# Side-chain swaps in a minibinder against shikimate kinase

The starting design is a 75-residue, four-helix minibinder modelled against shikimate kinase from Gemmatimonadota.

Target sequence: MTESAVNRVVLVGFMGAGKTSVGRALAAQLGWRFFDLDHEIVSRSGRSIRDWFSDLGESAFRREEASVAQELLSEDEIVLATGGGWAAEPGRLSRLHASTLSVWLEVDAEESLRRAGRDVIERPLLSRDIGVQAARGLLESRRTAYALASLRVDTNGKSIEDVTSHILENFELSAVKTEPQ

Starting binder: MSDEEIKEKLRKLAQKFSSGKWSFARFRYRVKVLFRENKSEMSPEFIEELEDFIDFLSREHPASEALAEALEEQQ

Folding the sequences together gives this model.
Amino acid sequence: MTESAVNRVVLVGFMGAGKTSVGRALAAQLGWRFFDLDHEIVSRSGRSIRDWFSDLGESAFRREEASVAQELLSEDEIVLATGGGWAAEPGRLSRLHASTLSVWLEVDAEESLRRAGRDVIERPLLSRDIGVQAARGLLESRRTAYALASLRVDTNGKSIEDVTSHILENFELSAVKTEPQ
Amino acid sequence: MSDEEIKEKLRKLAQKFSSGKWSFARFRYRVKVLFRENKSEMSPEFIEELEDFIDFLSREHPASEALAEALEEQQ
């Protein structure tokens, strides 16, 4: 029996889940390349995400996001951290190649805002309760899509090292189980 | 509408979204409408914060939800 090899990891989840930090640590431990999808879009275009939306529009950004992700996911030995909305598109995770391990880094809404929303928190006129309610609604609207990931890892109360180790343990188990079924 | 009145209305919109009454597309649309219709009454500081909030929502808006938003507007 030949074992199926996991050749790529895609990290998905809500903002503040630690996709970039965990992804970088995971890639370092595997000896693989790390990519952050938003950073790649910015680097290739020379245009910030905000300027993408203001100058070219949301549809243009989403098309570029899909195109860059597709290109990166054709590579071997990579870890890709994705934006919170990328995996929410219907069919996105279920259509990944069998050699790609998708990992949902789970975070609750309040912690998500605390980790990712520091700039929002330091804006006193827009109260935190509005941000929390929006984050809860958004996370719930995306939960079914994220749940299609092959591996679910709770990040609440855990260090980057803890989360990374958990993925590596399941990476070995997933490599054994990623035989096409 | 004053900054505080707009903030209270935004809170109610967020509650409808978090409770499941509204889709993300409807919530985002309503926030953008509230901003557009009241921008001239807002302080510059509040405008900046609400623009940042709308940008945050836009980053989380998948393409399929843009279509759903357009269809809801056609009712």

Binder helix 1 lies along the target from Leu125 to Leu138. Helix 3 covers target Leu125, Leu126 and Met15 and pairs acidic side chains with target Arg50, Arg123 and Arg142. Helix 2 reaches target Glu58, and the start of helix 4 hydrogen-bonds to target Glu89.

All structures and binding outcomes here are computed predictions, not measurements. Each round makes its swaps on the reference, meaning the best design so far.

## Round 1: K7V and F24L

Predicted binding improves after K7V and F24L. In helix 1, Lys7 hydrogen-bonds to the backbone of target Leu125, whereas Val7 only grazes that region. In helix 2, Leu24 rests on target Leu138 as Phe24 does. The pose shifts, bringing binder Phe56 onto Leu138 and taking binder Leu10 off target Ile130. Neither swap can be credited alone, and both enter the reference.

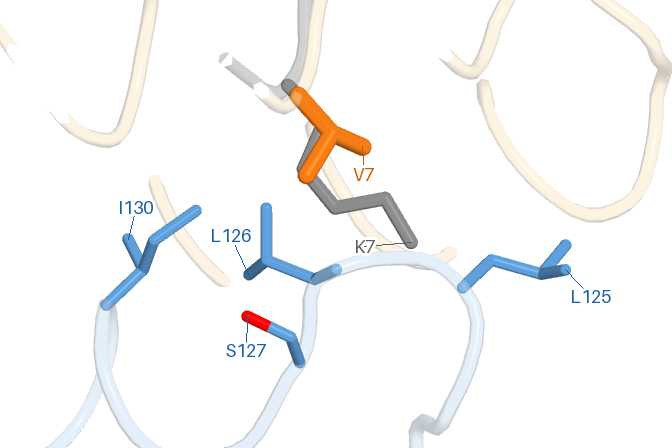
K7V beside target Leu125, Leu126 and Ile130, with the old side chain gray, the new one orange and target residues blue. Throughout, dashed lines are the polar contacts of just the one model drawn; only those that persist from model to model count as bonds in the text.

## Round 2: A14Y and F27W

Once A14Y and F27W are introduced, the design is predicted to be a much weaker binder. Ala14 and Phe27 only skim the target. Tyr14 hydrogen-bonds to the backbone of target Gln133, and both new rings press on target Ala134. The binder shifts, and its Phe17 loses target Ala134 and Leu138, so the extra bulk may displace better packing. The reference stands.

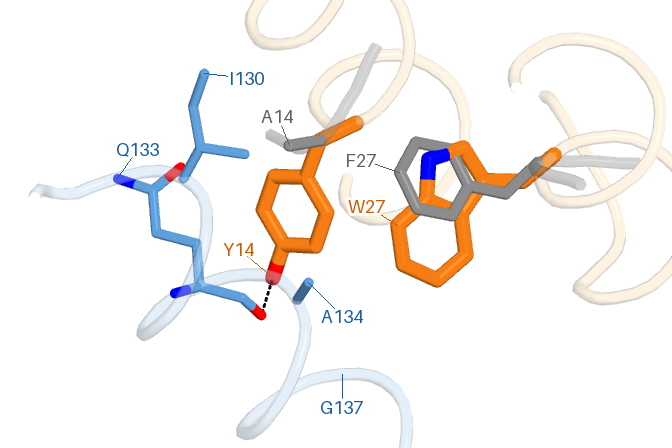
A14Y and F27W near target Ile130, Gln133, Ala134 and Gly137.

## Round 3: S18A and E60Q

For modelled binding, S18A with E60Q is about neutral. Ala18 still touches target Gln133 but lacks serine's hydrogen bond to it. In helix 3, Glu60 bonds to the backbone of target Gly84, while Gln60, in a shifted pose, meets target Leu138 and bonds to Arg142. Losses and gains may cancel, and neither swap is kept.

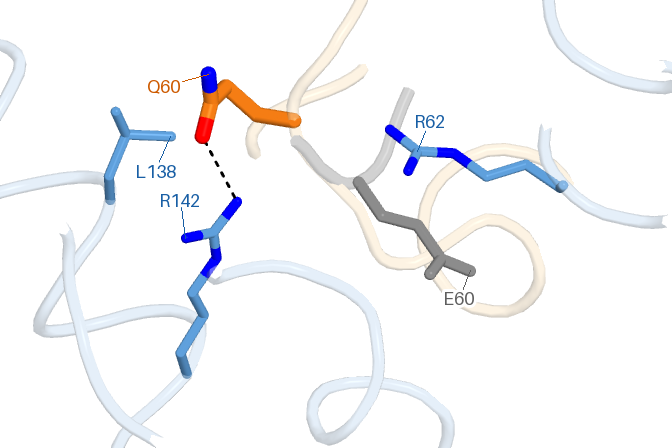
E60Q near target Arg62, Leu138 and Arg142, with the old binder laid onto the new pose.

## Round 4: F46L

In terms of predicted binding, F46L is neither a gain nor a loss. Phe46 in helix 3 covers target Leu125 and Leu126, while Leu46 reaches only Leu125. Binder Leu10 picks up target Leu126 and Ile130, which may compensate for the smaller hydrophobic side chain. The reference retains Phe46.

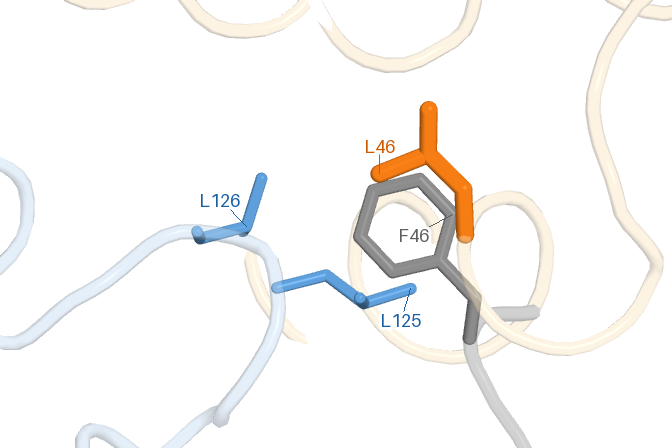
F46L beside target Leu125 and Leu126.

## Round 5: F56L and R59D

The variant with F56L and R59D is expected to bind far less tightly than the reference. In helix 3, Phe56 lies against target Met15, Ala134 and Leu138. Leu56 keeps Met15 but otherwise meets target Leu113 and Arg118. Arg59 rests on target Ile49 and Phe53, close to the like-charged Arg50, whereas Asp59 pairs with target Arg142.

The pose shifts, and binder Asp52 loses its salt bridge to target Arg50. The new charge pair apparently cannot repay these losses, though either swap could be responsible. Both are dropped.

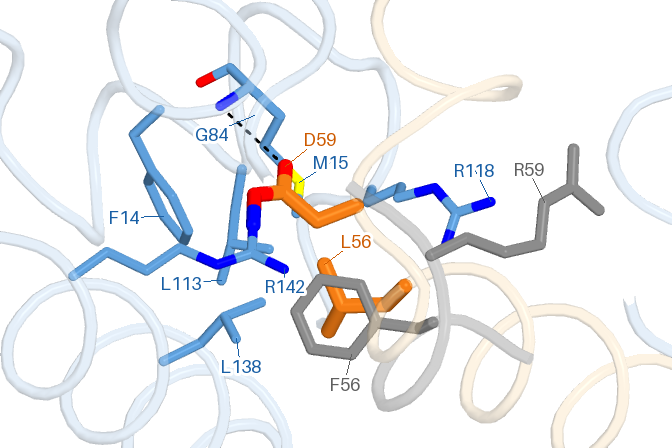
F56L and R59D among target Met15, Leu113, Arg118, Leu138 and Arg142.

## Round 6: F27Y, F53Q and L71F

Computed binding falls sharply after F27Y, F53Q and L71F. Binder Phe53 in helix 3 fits against target Leu126, Ile130 and Ala134, a nonpolar patch that Gln53 hardly reaches. As the pose moves, Tyr27 settles on target Ala134 and Phe71 finds target Arg115. Replacing the ring at 53 with a polar amide is a plausible cause, but it is not tested alone. The reference is unchanged.

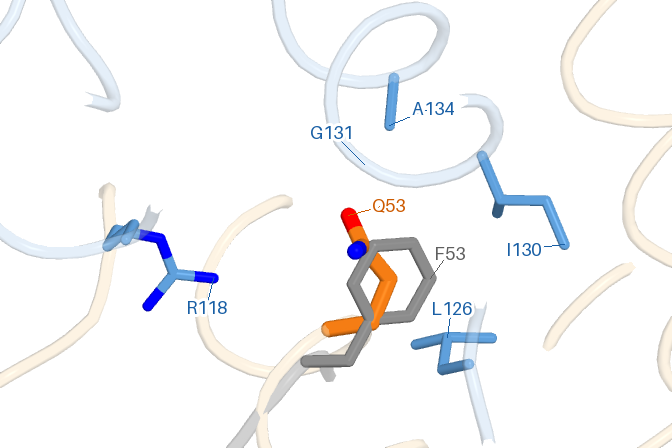
F53Q near target Leu126, Ile130, Gly131 and Ala134.

## Round 7: S18G, E41Q and H61M

With S18G, E41Q and H61M in place, the design becomes a tighter binder in the prediction. Gly18 gives up serine's hydrogen bond to target Gln133, and position 41 has no stable target contact before or after. In the loop following helix 3, His61 also lacks one, while Met61 bonds through its backbone to target Arg62.

The pose shifts so that binder Leu10 and Ala14 meet target Ile130 and binder Gln15 meets target Gln133. This closer seating of helix 1 may explain the gain. All three swaps join the reference.

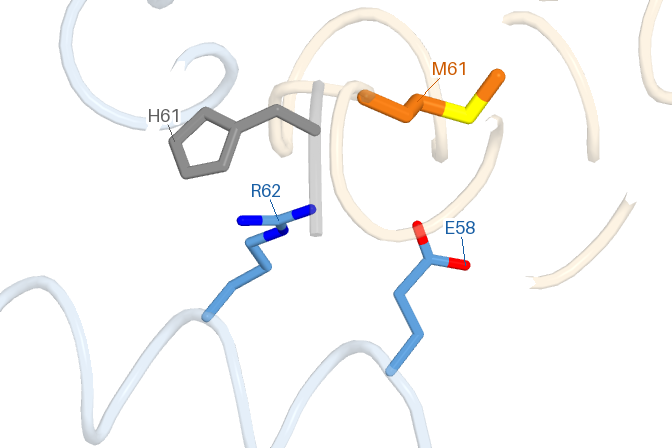
H61M near target Glu58 and Arg62, with the old binder laid onto the new pose.

## Round 8: F17L and S58A

For predicted binding, F17L with S58A is strongly detrimental. Phe17 in helix 1 spans target Ala134, Gly137 and Leu138, but Leu17 falls short of Leu138, and binder Leu10 and Gln15 lose their packing too. Ala58 preserves serine's contacts with target Phe53 and Arg62. That makes the missing ring the likelier cause, without proving it. Neither swap is kept.

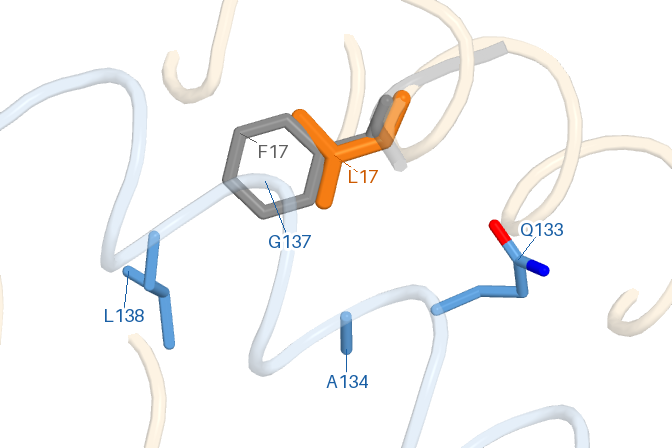
F17L beside target Ala134, Gly137 and Leu138.

## Round 9: R28E

In terms of modelled binding, R28E is a step backward. Arg28 in helix 2 forms a salt bridge with target Glu58, whereas Glu28 finds no lasting partner. The bridge between binder Asp52 and target Arg123 also disappears. A positive charge appears to suit this acidic spot, and Arg28 stays.

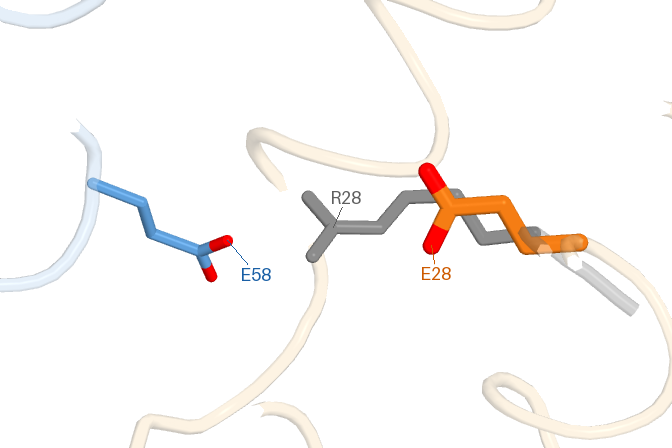
R28E near target Glu58.

## Round 10: P62S

The P62S variant is expected to bind more tightly than the reference. Both residues sit against target Ala88 and Glu89, so the contact changes lie elsewhere. Binder Phe56 gains target Phe14, binder Ala63 meets target Arg62, and binder Glu65 forms a salt bridge with target Arg142. Replacing rigid proline with a small, more flexible residue may let the loop and its neighbours settle. Ser62 enters the reference.

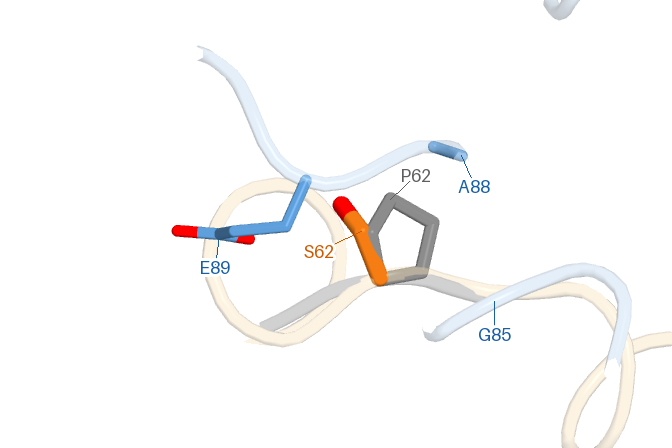
P62S beside target Gly85, Ala88 and Glu89.

## Round 11: E49S and E65V

Predicted binding is reduced after E49S and E65V. Glu49 in helix 3 lies along the target loop from Arg123 to Leu126 and hydrogen-bonds to its backbone, while the shorter Ser49 only brushes it. Val65 loses the salt bridge to target Arg142, although binder Glu60 takes it over. That replacement suggests position 49 may be the costlier change. The reference keeps both glutamates.

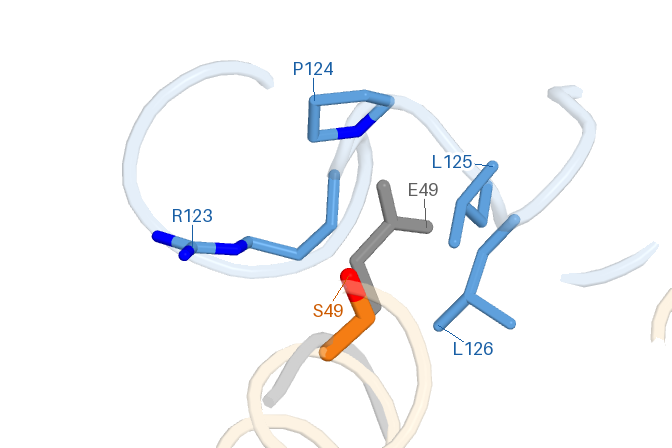
E49S beside target Arg123, Pro124, Leu125 and Leu126.

## Round 12: S64Y

Once S64Y is introduced, modelled binding is neither tighter nor weaker. At the start of helix 4, Tyr64 keeps the backbone hydrogen bond to target Glu89 and trades serine's side-chain bond for contact with target Pro90. The exchange seems roughly even, and Ser64 remains.

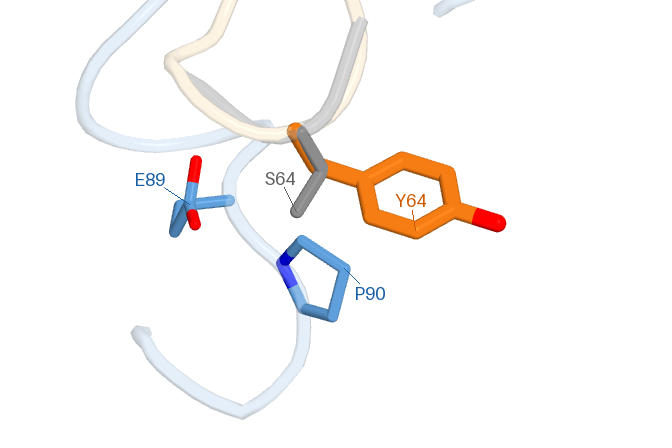
S64Y near target Glu89 and Pro90.

## Round 13: F17K, E45Y and E60D

For computed binding, the combination of F17K, E45Y and E60D is highly detrimental. In the reference, Phe17 and Glu60 both touch target Leu138, while Glu45 just grazes target Leu125. The variant cannot be placed reliably on the target, so its contacts offer no explanation. Lysine would be expected to suit the nonpolar site of Phe17 poorly, but that is conjecture. All three swaps are dropped.

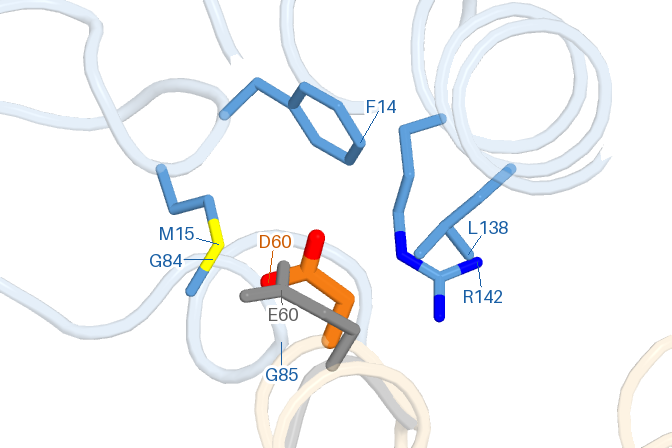
E60D with target Phe14, Gly84, Leu138 and Arg142.

## Round 14: S62Y

In terms of predicted binding, S62Y is a step back from the reference. Tyr62 adds target Pro90 to serine's contacts with Ala88 and Glu89, but binder Phe56 and Glu60 both lose target Phe14. A large ring in this loop may disturb the seating of helix 3. Ser62 stays.

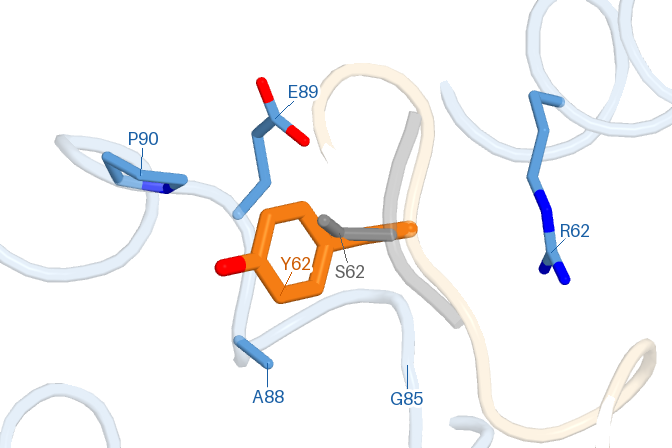
S62Y beside target Ala88, Glu89 and Pro90.

## Round 15: L10F, A14L and S62H

The variant with L10F, A14L and S62H is predicted to bind much less tightly than the reference. Each larger residue touches more: Phe10 adds target Leu126, Leu14 adds target Gln133 and Ala134, and His62 adds target Gly85, Pro90 and a hydrogen bond to Glu89. Meanwhile binder Phe17, Glu49 and Phe56 lose target Ala134, Pro124 and Phe14, respectively. Crowding is a reasonable inference, though no single swap can be blamed. None is kept.

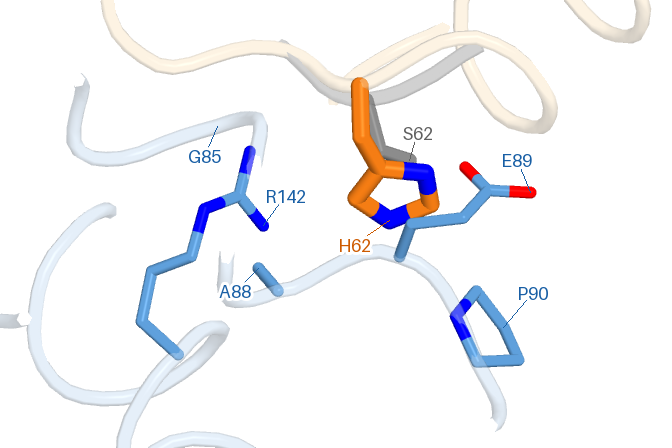
S62H among target Gly85, Ala88, Glu89 and Pro90.

## The final design

The best design is the reference from round 10, carrying K7V, S18G, F24L, E41Q, H61M and P62S. It is predicted to bind far better than the start, and its interface is modelled with confidence.

Final binder: MSDEEIVEKLRKLAQKFGSGKWSLARFRYRVKVLFRENKSQMSPEFIEELEDFIDFLSREMSASEALAEALEEQQ

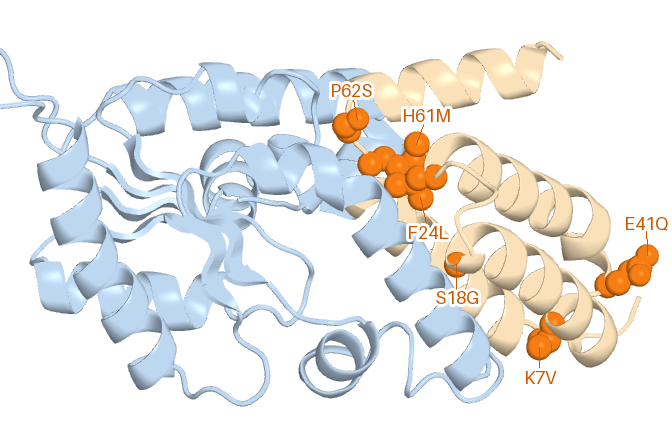
The final complex, with the target pale blue, the binder pale orange and side chains that differ from the start as orange spheres.

## What this target wants

The predictions favor a hydrophobic centre, with binder Phe17, Phe53 and Phe56 covering target Phe14, Met15, Leu126, Ala134 and Leu138. Every variant replacing one of these rings fares far worse, though always with other swaps present. Leucine is tolerated at binder positions 24 and 46.

Around that centre, they favor matched polar groups: binder Arg28 against target Glu58, and the long, acidic Glu49 against the backbone of target Leu125 and Leu126. The final model also pairs binder Asp52, Asp55 and Glu65 with target arginines, and binder Arg59 with target Asp38.

At binder position 62, they favor small, flexible serine over proline or tyrosine. They argue against reversing the charge at 28 and, less certainly, against an acid at 59 or bulk at 14. Larger side chains that win new contacts tend to fare poorly when the central phenylalanines lose theirs.